# Reshaping a Nanobody Interface, Mutation by Mutation

Target, a DUF3630 family protein from Colwellia (possibly one domain of it): MSKNNPFIITKAELFDNQLLFSYQKQWFQEDIETLSTDVFSKLAEFTIIEKIQGADRENIRFSWEKRHFILNFDCYSQSCWIEGGDQQSTELIPDLVKSFELVD

Starting nanobody, with each chain numbered in order from its first residue: QVQLQESGGGLVQAGGSLRLSCTVSGRTDDVLYSGWFRQAAGKGREFVAAMFKKTGTTYHTDSVKGRFTISKDSAKNTMYLQMNSLKPEDTAVYYCAHLRAGNRLRRAEFYSNWGQGTQVTVSS

This is the structural model for those sequences.
Amino acid sequence: MSKNNPFIITKAELFDNQLLFSYQKQWFQEDIETLSTDVFSKLAEFTIIEKIQGADRENIRFSWEKRHFILNFDCYSQSCWIEGGDQQSTELIPDLVKSFELVD
Amino acid sequence: QVQLQESGGGLVQAGGSLRLSCTVSGRTDDVLYSGWFRQAAGKGREFVAAMFKKTGTTYHTDSVKGRFTISKDSAKNTMYLQMNSLKPEDTAVYYCAHLRAGNRLRRAEFYSNWGQGTQVTVSS
């Protein structure tokens, strides 16, 4: 609800055919909605298909540019990454990385 | 060095049609979106349509939906804007350009490699 997001992505990088996010500070399970809202705000258009919430992680399946991806959060490892839902979607991960690059 | 050239503009009666072309020379492997913008006299550049390069997903401003269609011919390195049911308010210089990073596909200030433009004039 609030757009007051204290978490800043310090790095968004391509690794092992995935888009990995790093944050400036530790986050917890209750922060995931804020983190995911911020990530999705950086996409031109998207559709959330499914959210699967666990005790220590969350997986959000979404579509972007006619492809399907999964945004993952793992609290214990402090990991946040996007992977393709299939091989064709994985091929767009480099372009997705560019969508998170600042132009200025 | 990437260069874009628009063509296909001209004078047309209201209700008529034109097809604009945007021919690209140079490397385009770093392009996310190819876009069409227009500029009427005394105004800034207004978003018209865009296409995501790899999948061909298209986006249109509301005032042209159903009338304008963006498409491409990859073999000719050319993007098109088919403009049907033209109105006097469509009169403008039309430009094509590239977006290479970010997500602001409707904002002209984030585009680069602008062509020189092609004039479209729709008489009533």
């Amino acid at each position: 609800m609030s757009k007051n997001n204290p978490f800043i992505i310090t790095k968004a990088e391509l690794f092992d055919n995935q888009l990995l996010f790093s944050y400036q500070k530790q986050w917890f399970q209750e922060d995931i909605e804020t983190l995911s809202t911020d990530v999705f705000s950086k996409l031109a258009e998207f559709t959330i298909i499914e959210k699967i919430q666990g005790a220590d992680r969350e997986n959000i399946r979404f579509s972007w540019e006619k492809r399907h991806f999964i945004l993952n959060f793992d609290c214990y490892s402090q990991s946040c990454w996007i992977e393709g839902g299939d091989q064709q979607s994985t091929e767009l991960i480099p372009d997705l990385v560019k969508s998170f690059e600042l132009v200025d | 060095q990437v260069q874009l050239q628009e063509s296909g503009g001209g004078l047309v009666q209201a209700g008529g049609s034109l097809r604009l072309s945007c021919t690209v020379s140079g490397r385009t492997d770093d392009v996310l979106y190819s876009g069409w913008f227009r500029q009427a006299a005394g105004k800034g550049r207004e978003f018209v349509a865009a296409m995501f390069k790899k999948t061909g997903t298209t986006y249109h401003t509301d005032s042209v939906k159903g009338r304008f269609t963006i498409s491409k011919d990859s073999a000719k390195n050319t993007m098109y804007l088919q403009m049907n049911s033209l109105k006097p308010e469509d009169t403008a210089v039309y430009y094509c350009a590239h977006l290479r990073a970010g997500n602001r596909l409707r904002r002209a200030e984030f585009y680069s490699n602008w062509g020189q433009g092609t004039q479209v004039t729709v008489s009533s």

Every structure here, and every change in binding, comes from a computational model judging predicted interfaces; none of it is measured.

## Step 1: L32R + F52L

What happens when two hydrophobic side chains change together? In CDR1, Leu32 packs on the target's Asp95 and Lys98. In CDR2, Phe52 packs on the target's Trp64, Glu65, Leu92 and Asp95. The step brings in Arg32 and Leu52.

Result: The variant ranks far worse, and the incumbent stays. Neither new residue gets a reliable modelled position. Leucine lacks phenylalanine's aromatic ring, which may matter beside Trp64, but the pair can't be separated.

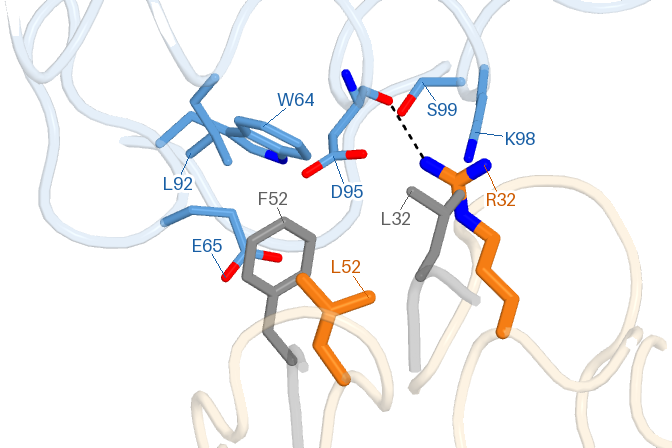
Close-up of L32R + F52L, with the old side chains gray, the new ones orange and target residues including Trp64, Leu92, Asp95 and Lys98 blue. Dashes in these pictures mark polar contacts in a single prediction; only those that persist from model to model count as bonds in the text.

## Step 2: F52N + L105Q

Can polar amides serve where the binder now has hydrophobic groups? Phe52 has the same four target neighbors as before, while Leu105, in CDR3, packs on the target's Ala44.

Result: This pair is predicted to bind far worse, so the incumbent is kept. The model can't place either amide with confidence. A likely factor is the loss of hydrophobic surface at both positions.

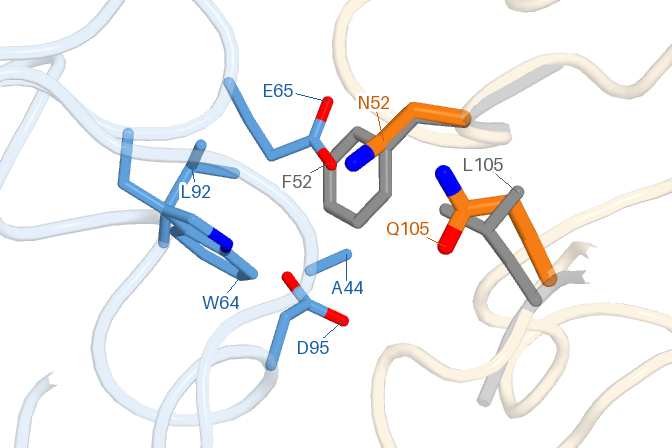
Close-up of F52N + L105Q, laid onto the earlier design's pose, with target residues Ala44, Trp64, Glu65, Leu92 and Asp95.

## Step 3: L32N + Y33R

How does CDR1 respond to two more polar residues? Leu32 packs on the target's Asp95 and Lys98. Its neighbor Tyr33 packs on the target's Glu65 and hydrogen-bonds to it.

Result: Affinity is expected to fall sharply, and the incumbent stands. No dependable contacts can be read for Asn32 or Arg33. Arg33 could in principle attract Glu65, so opposite charge alone seems not to make up for what the pair loses.

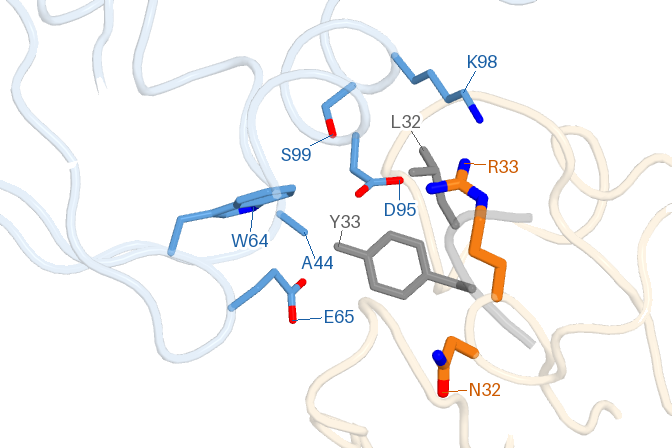
Close-up of L32N + Y33R, laid onto the earlier design's pose, with target residues including Glu65, Asp95 and Lys98.

## Step 4: L32K + Y33F

What if position 33 keeps its ring but loses its hydroxyl, while position 32 gains a positive charge? The old residues are the same two: Leu32 against the target's Asp95 and Lys98, Tyr33 against its Glu65.

Result: The double mutant ranks far worse and is dropped. Its interface isn't modelled reliably at either site. Phe33 has no hydroxyl to hydrogen-bond with Glu65, a plausible part of the cost, though L32K may contribute as much.

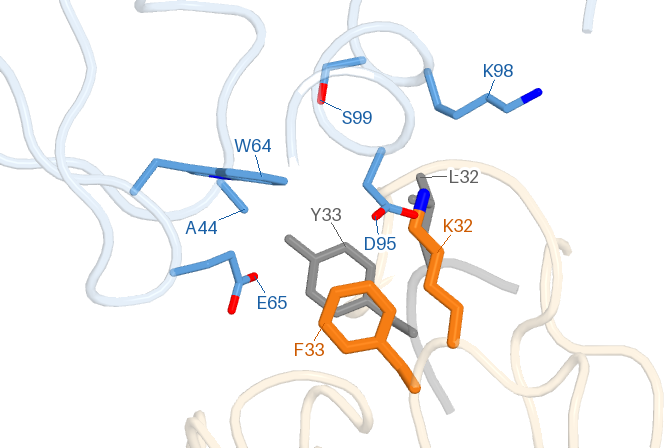
Close-up of L32K + Y33F, with target residues including Glu65, Asp95 and Lys98.

## Step 5: R100I + G102D

Can CDR3 gain from a change of charge near the target's Lys98? Arg100 only grazes that lysine. Gly102 hydrogen-bonds to it, backbone to backbone.

Result: The variant ranks better, and both mutations carry forward into a new incumbent. Ile100 still only grazes Lys98, and Asp102 lies lightly against Lys98 and Ser99, without the old backbone bond. Nearby, the binder's Asn103 gives up a hydrogen bond to Lys42's backbone, then packs on and hydrogen-bonds to Ser99. Together the mutations make the loop less positive near Lys98, which may help.

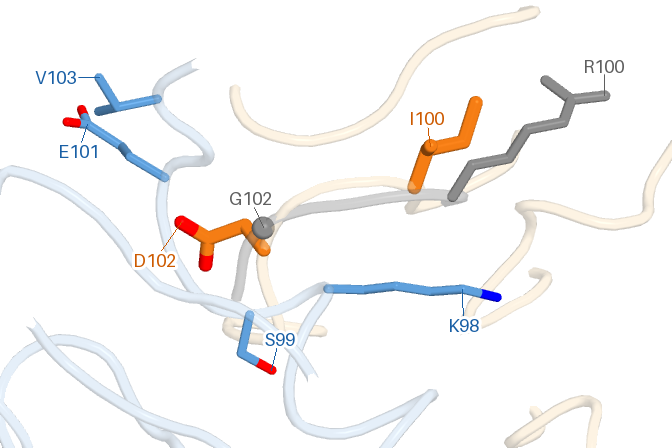
Close-up of R100I + G102D, with target residues Lys98, Ser99, Glu101 and Val103.

## Step 6: N103Y + R104K

Is there room for a large aromatic at position 103? Asn103, in CDR3, packs on the target's Leu43 and Ser99 and hydrogen-bonds to Ser99 and to Ala44's backbone. Next to it, Arg104 just brushes Ala44.

Result: The pair is predicted to bind far worse, leaving the incumbent in place. Neither replacement settles into a trustworthy position. Tyrosine is much bulkier than asparagine, so crowding is one possible reason.

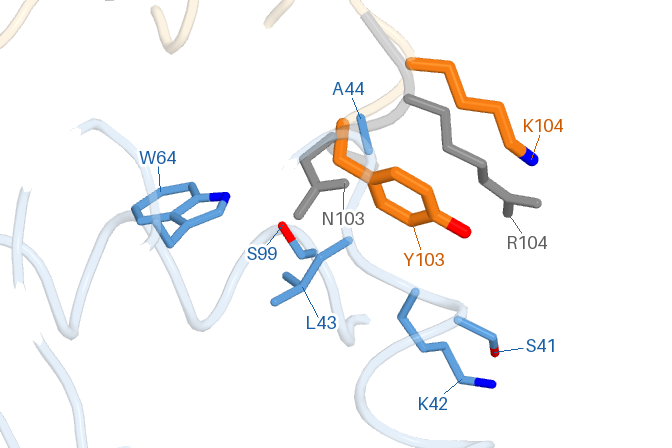
Close-up of N103Y + R104K, with target residues including Lys42, Leu43, Ala44 and Ser99.

## Step 7: L32Y + A101Q

Would longer side chains reach more of the target? Leu32 now packs on the target's Asp95, and Ala101, in CDR3, makes only slight contact with Lys98.

Result: The answer is a much worse ranking, and the incumbent is unchanged. The predicted contacts of Tyr32 and Gln101 are too uncertain to interpret. Both side chains are larger than those they replace, so poor fit is possible at either site.

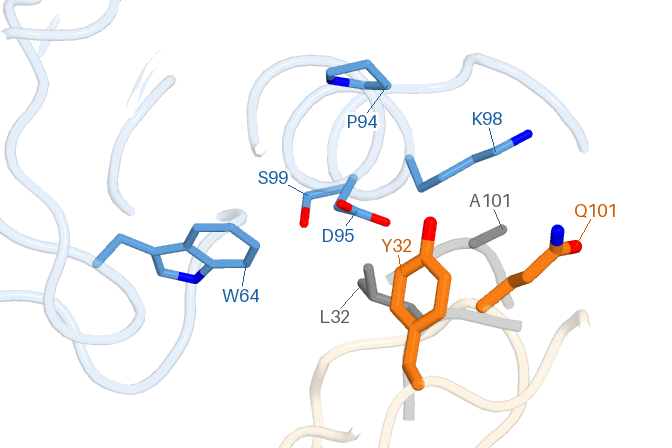
Close-up of L32Y + A101Q, with target residues including Asp95, Lys98 and Ser99.

## Step 8: Y59R + N103Q

Do a positive charge in CDR2 and a longer amide in CDR3 suit this surface? Tyr59 packs on the target's Glu45 and Glu65 and hydrogen-bonds to Glu65. Asn103 keeps its contacts with the target's Leu43, Ala44 and Ser99.

Result: The variant is expected to reduce affinity greatly, so neither mutation is kept. The model is unsure of both new side chains. Arginine's charge could suit the two glutamates, yet it lacks tyrosine's ring; which mutation does the damage stays open.

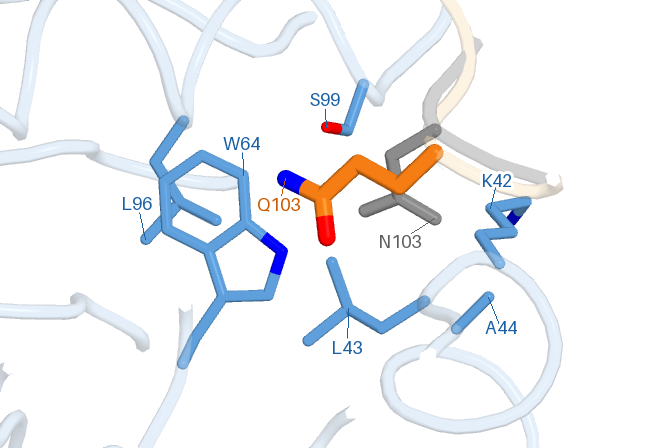
Close-up of N103Q, laid onto the earlier design's pose, with target residues including Lys42, Leu43, Ala44 and Ser99.

## Step 9: T57K + N103R

What do two long, positively charged side chains do? Thr57, in CDR2, has only light contact with the target's Glu65 and Lys66. Asn103 still bonds to Ser99 and to Ala44's backbone.

Result: Binding is predicted to be far worse, and the incumbent holds. No firm placement emerges for Lys57 or Arg103. Both add positive charge near a target lysine, Lys66 or Lys42, so repulsion may contribute.

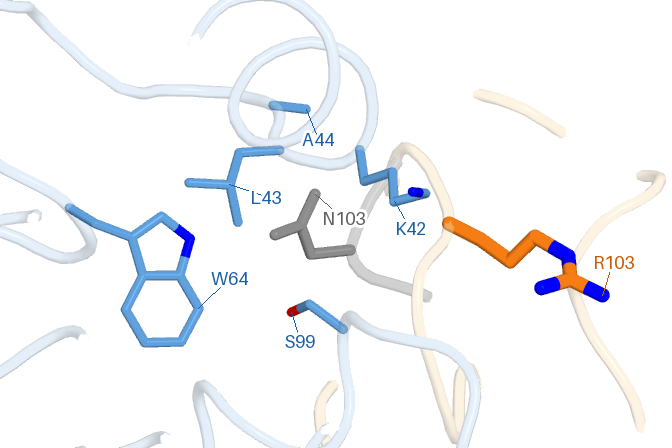
Close-up of N103R, laid onto the earlier design's pose, with target residues including Lys42, Leu43, Ala44 and Ser99.

## Step 10: N103G + L105F

What if position 103 loses its side chain while position 105 gains a ring? Asn103 packs on the target's Leu43 and Ser99, with hydrogen bonds to Ser99 and Ala44's backbone. Leu105 packs on the target's Glu45.

Result: This double mutant ranks better and becomes the incumbent, with both mutations retained. Gly103 hydrogen-bonds through its backbone to the backbones of Lys42, Ala44 and Ser99, while Phe105 packs on Ala44 and Glu45. Elsewhere in the loop, the binder's Ala101 packs on the target's Glu101, Asp102 bonds to Glu101 backbone to backbone, and Arg104 packs on Lys42. Glycine's small size may let the loop sit closer, but the two mutations share the credit.

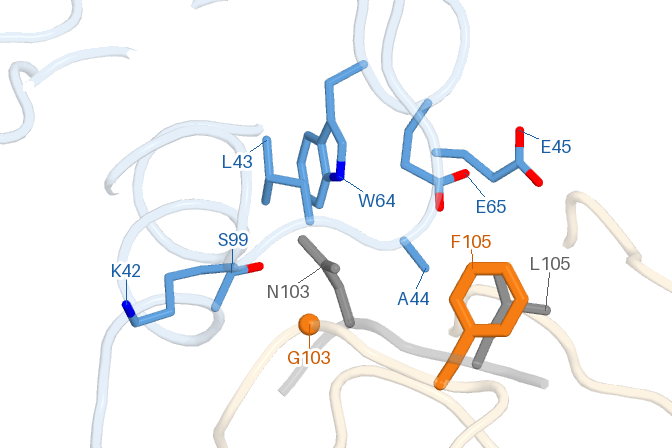
Close-up of N103G + L105F, with target residues including Lys42, Ala44, Glu45 and Ser99.

## Step 11: V31N + T57V

Can two lightly engaged positions swap character, one turning polar and the other hydrophobic? Val31, in CDR1, skims the target's Lys98. Thr57 skims Glu65 and Lys66.

Result: The swap ranks far worse and goes no further. Neither site has a dependable new contact. Valine loses threonine's hydroxyl beside two charged target residues, a possible cost, but such light contacts don't explain so large a drop.

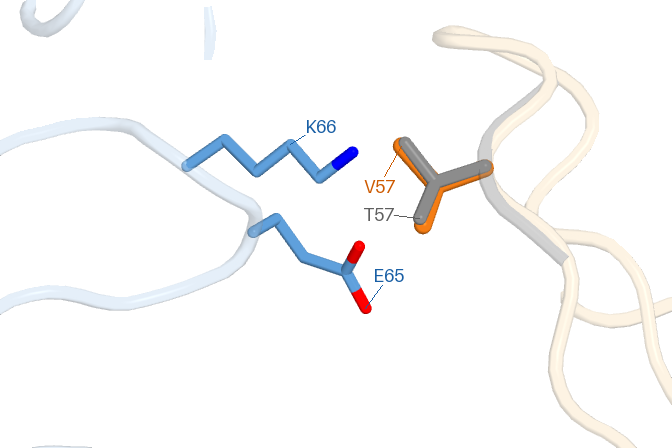
Close-up of T57V, laid onto the earlier design's pose, with target residues Glu65 and Lys66.

## Step 12: Y33K + A101E

Does adding one charge of each sign help? Tyr33 packs on and hydrogen-bonds to the target's Glu65. The binder's Ala101 packs on the target's own Glu101.

Result: Affinity is expected to drop sharply, and the incumbent remains. Both new residues are modelled without confidence. The binder's Glu101 would put a negative charge near the target's Glu101, so repulsion is a reasonable suspicion.

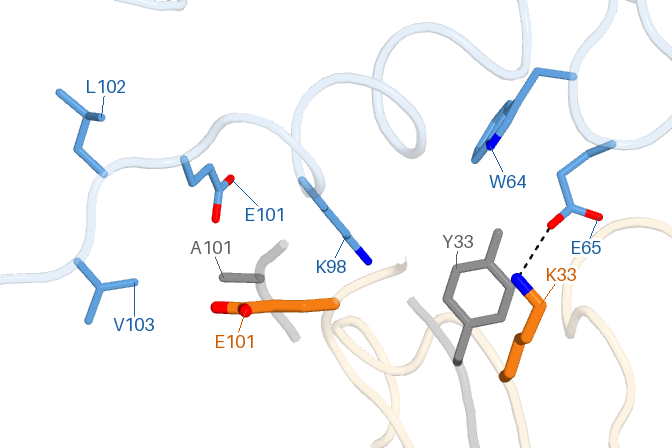
Close-up of Y33K + A101E, with target residues including Glu65, Lys98 and Glu101.

## Step 13: F52L + T57D

Does leucine fare differently at position 52 with an acid nearby? Phe52 packs on the target's Trp64, Glu65, Leu92 and Asp95; Thr57 lightly touches Glu65 and Lys66.

Result: The pair is predicted to bind far worse, and neither mutation is adopted. Its contacts can't be read reliably. Asp57 could attract Lys66 but repel Glu65, while Leu52 again lacks the ring.

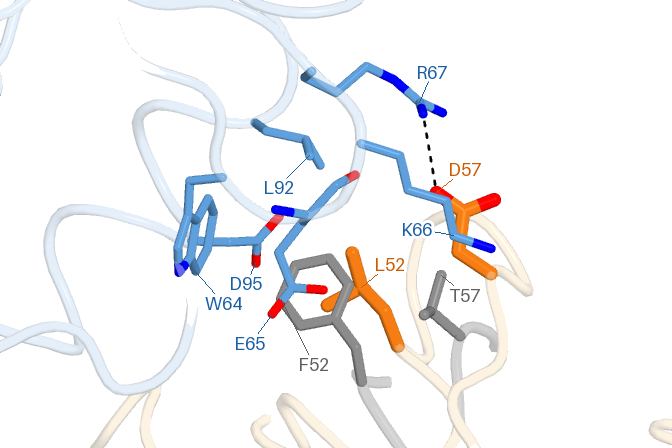
Close-up of F52L + T57D, with target residues including Trp64, Glu65, Lys66, Leu92 and Asp95.

## Step 14: D29E + F52N

Can hydrogen bonds stand in for aromatic packing? Asp29, in CDR1, scarcely meets the target's Lys98. Phe52 still covers Trp64, Glu65, Leu92 and Asp95.

Result: The variant ranks far worse, so the incumbent stays, though here the new contacts can be read. Glu29 is as peripheral as Asp29. Asn52 packs on and hydrogen-bonds to Glu65 but loses Trp64, Leu92 and Asp95. The binder's Thr55 and Thr57 gain hydrogen bonds to Glu65, and Thr55 packs on Leu92. These polar gains apparently don't repay the lost hydrophobic packing.

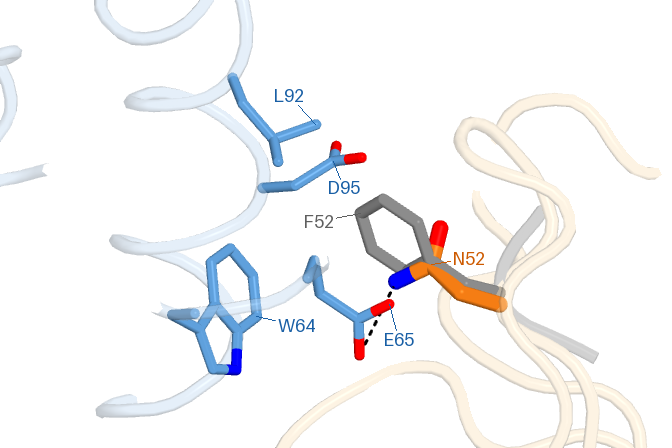
Close-up of F52N, with target residues Trp64, Glu65, Leu92 and Asp95.

## Step 15: L32I + F52L

What if both replacements stay hydrophobic? Leu32 packs on the target's Asp95 and Lys98, and Phe52 on its usual four residues.

Result: Even this mild-looking pair is expected to reduce affinity greatly, and it is set aside. The model offers no secure placement for Ile32 or Leu52. Since hydrophobicity is largely kept, the missing aromatic ring is a fair suspect.

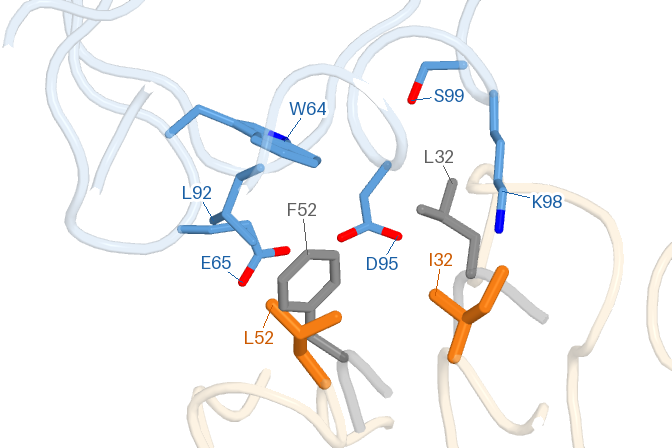
Close-up of L32I + F52L, with target residues including Trp64, Leu92, Asp95 and Lys98.

## Step 16: D29N + V31P

How much do two edge positions in CDR1 matter? Asp29 and Val31 each touch the target's Lys98 only slightly.

Result: The ranking is about the same, so the incumbent is retained. Asn29 and Pro31 make no lasting contact with the target. With so little contact to lose, a near-neutral outcome is unsurprising.

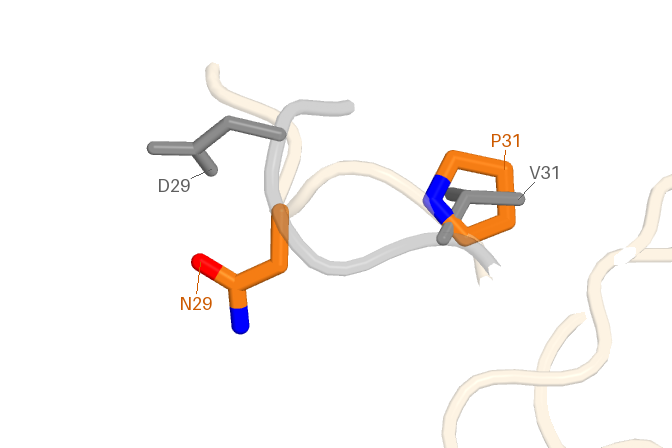
Close-up of D29N + V31P, the old binder laid onto the new pose, with no target residue close enough to be drawn.

## Step 17: Y59W + F110Y

Can one aromatic replace another? Tyr59 packs on the target's Glu45 and Glu65 and hydrogen-bonds to Glu65. Phe110, in CDR3, packs on the target's Val103.

Result: The exchange ranks far worse, and the incumbent survives. Neither ring is placed convincingly. Trp59 lacks tyrosine's hydroxyl, and Tyr110 adds one beside a hydrophobic valine; either could hurt.

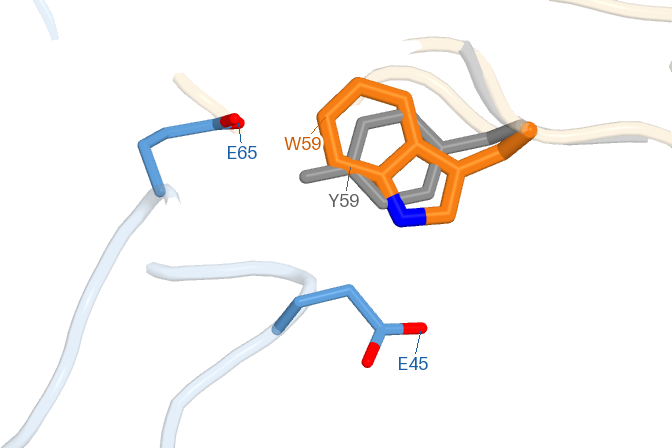
Close-up of Y59W, laid onto the earlier design's pose, with target residues Glu45 and Glu65.

## Step 18: V31I + F52V

Will a small branched side chain do at position 52? Val31 merely grazes the target's Lys98, while Phe52 packs on Trp64, Glu65, Leu92 and Asp95.

Result: The variant is predicted to bind far worse and is not carried forward. Its modelled contacts are unreliable. Valine is much smaller than phenylalanine and has no ring, so it probably covers less of this patch.

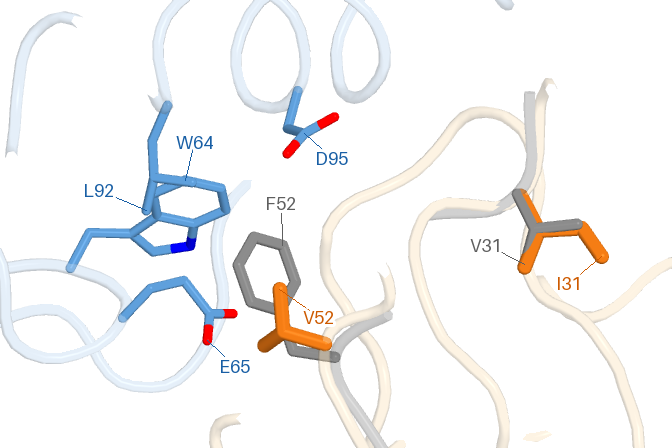
Close-up of V31I + F52V, with target residues Trp64, Glu65, Leu92 and Asp95.

## Step 19: L32I + K54S

Can CDR2 give up a salt bridge? Leu32 packs on the target's Asp95 and Lys98. Lys54 packs on Leu92 and Asp95 and forms a salt bridge with Asp95.

Result: The pair ranks better, and both mutations enter the incumbent. Ile32 packs on Lys98 alone, Ser54 hydrogen-bonds to Asp95, and the binder's Thr55 now packs on Leu92. The smaller serine may make room for Thr55, but the contacts don't fully explain the gain.

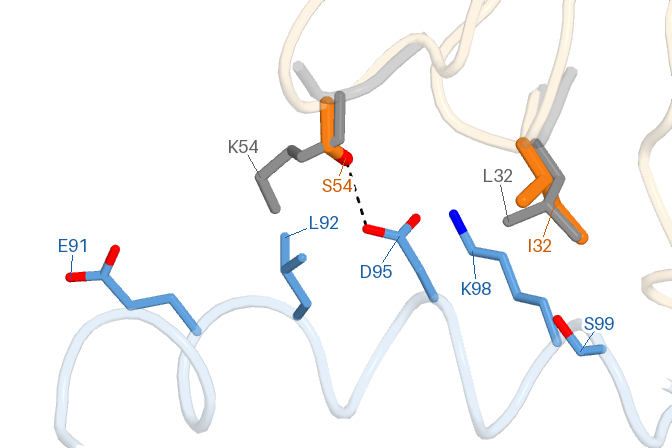
Close-up of L32I + K54S, with target residues including Leu92, Asp95 and Lys98.

## The Design After the Last Step

The overall best is the incumbent from L32I + K54S, which also carries R100I, G102D, N103G and L105F. It ranks far better than the starting nanobody: QVQLQESGGGLVQAGGSLRLSCTVSGRTDDVIYSGWFRQAAGKGREFVAAMFKSTGTTYHTDSVKGRFTISKDSAKNTMYLQMNSLKPEDTAVYYCAHLIADGRFRRAEFYSNWGQGTQVTVSS

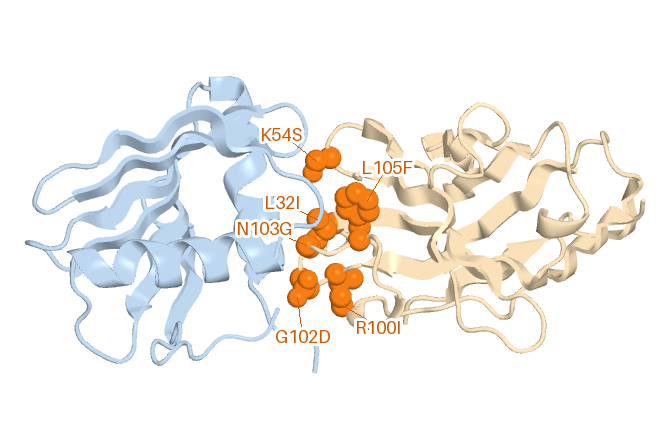
The whole final complex, with the target pale blue, the binder pale orange and the side chains that differ from the start shown as orange spheres.

## What This Target Wants From a Binder

The predictions favor a large aromatic at position 52, against the target's Trp64, Glu65, Leu92 and Asp95. Leucine, asparagine and valine all rank far worse there, though always with a second mutation. Tyrosines at 33 and 59, which pair a ring with a hydroxyl near Glu65, also look worth keeping, with the same doubt.

In CDR3, the predictions favor a compact, backbone-bonded turn. Gly103 belongs to a better design, while tyrosine, glutamine and arginine at that position appear only in far worse ones. Phe105 suits Ala44 and Glu45, and Asp102 sits well near Lys98, but each arrives with a partner. Small Ala101 seems safer than glutamine or glutamate.

Position 32 accepts isoleucine beside Ser54, yet fails beside Leu52, so context matters. Ser54 shows that a salt bridge to Asp95 can be traded for a hydrogen bond. Asp29 and Val31 look tolerant, since replacing both together changes little. Thr57 is best left alone, although its contacts are too light to say why.

Above all, the predictions advise against giving up aromatic packing for polar contacts, or crowding position 103.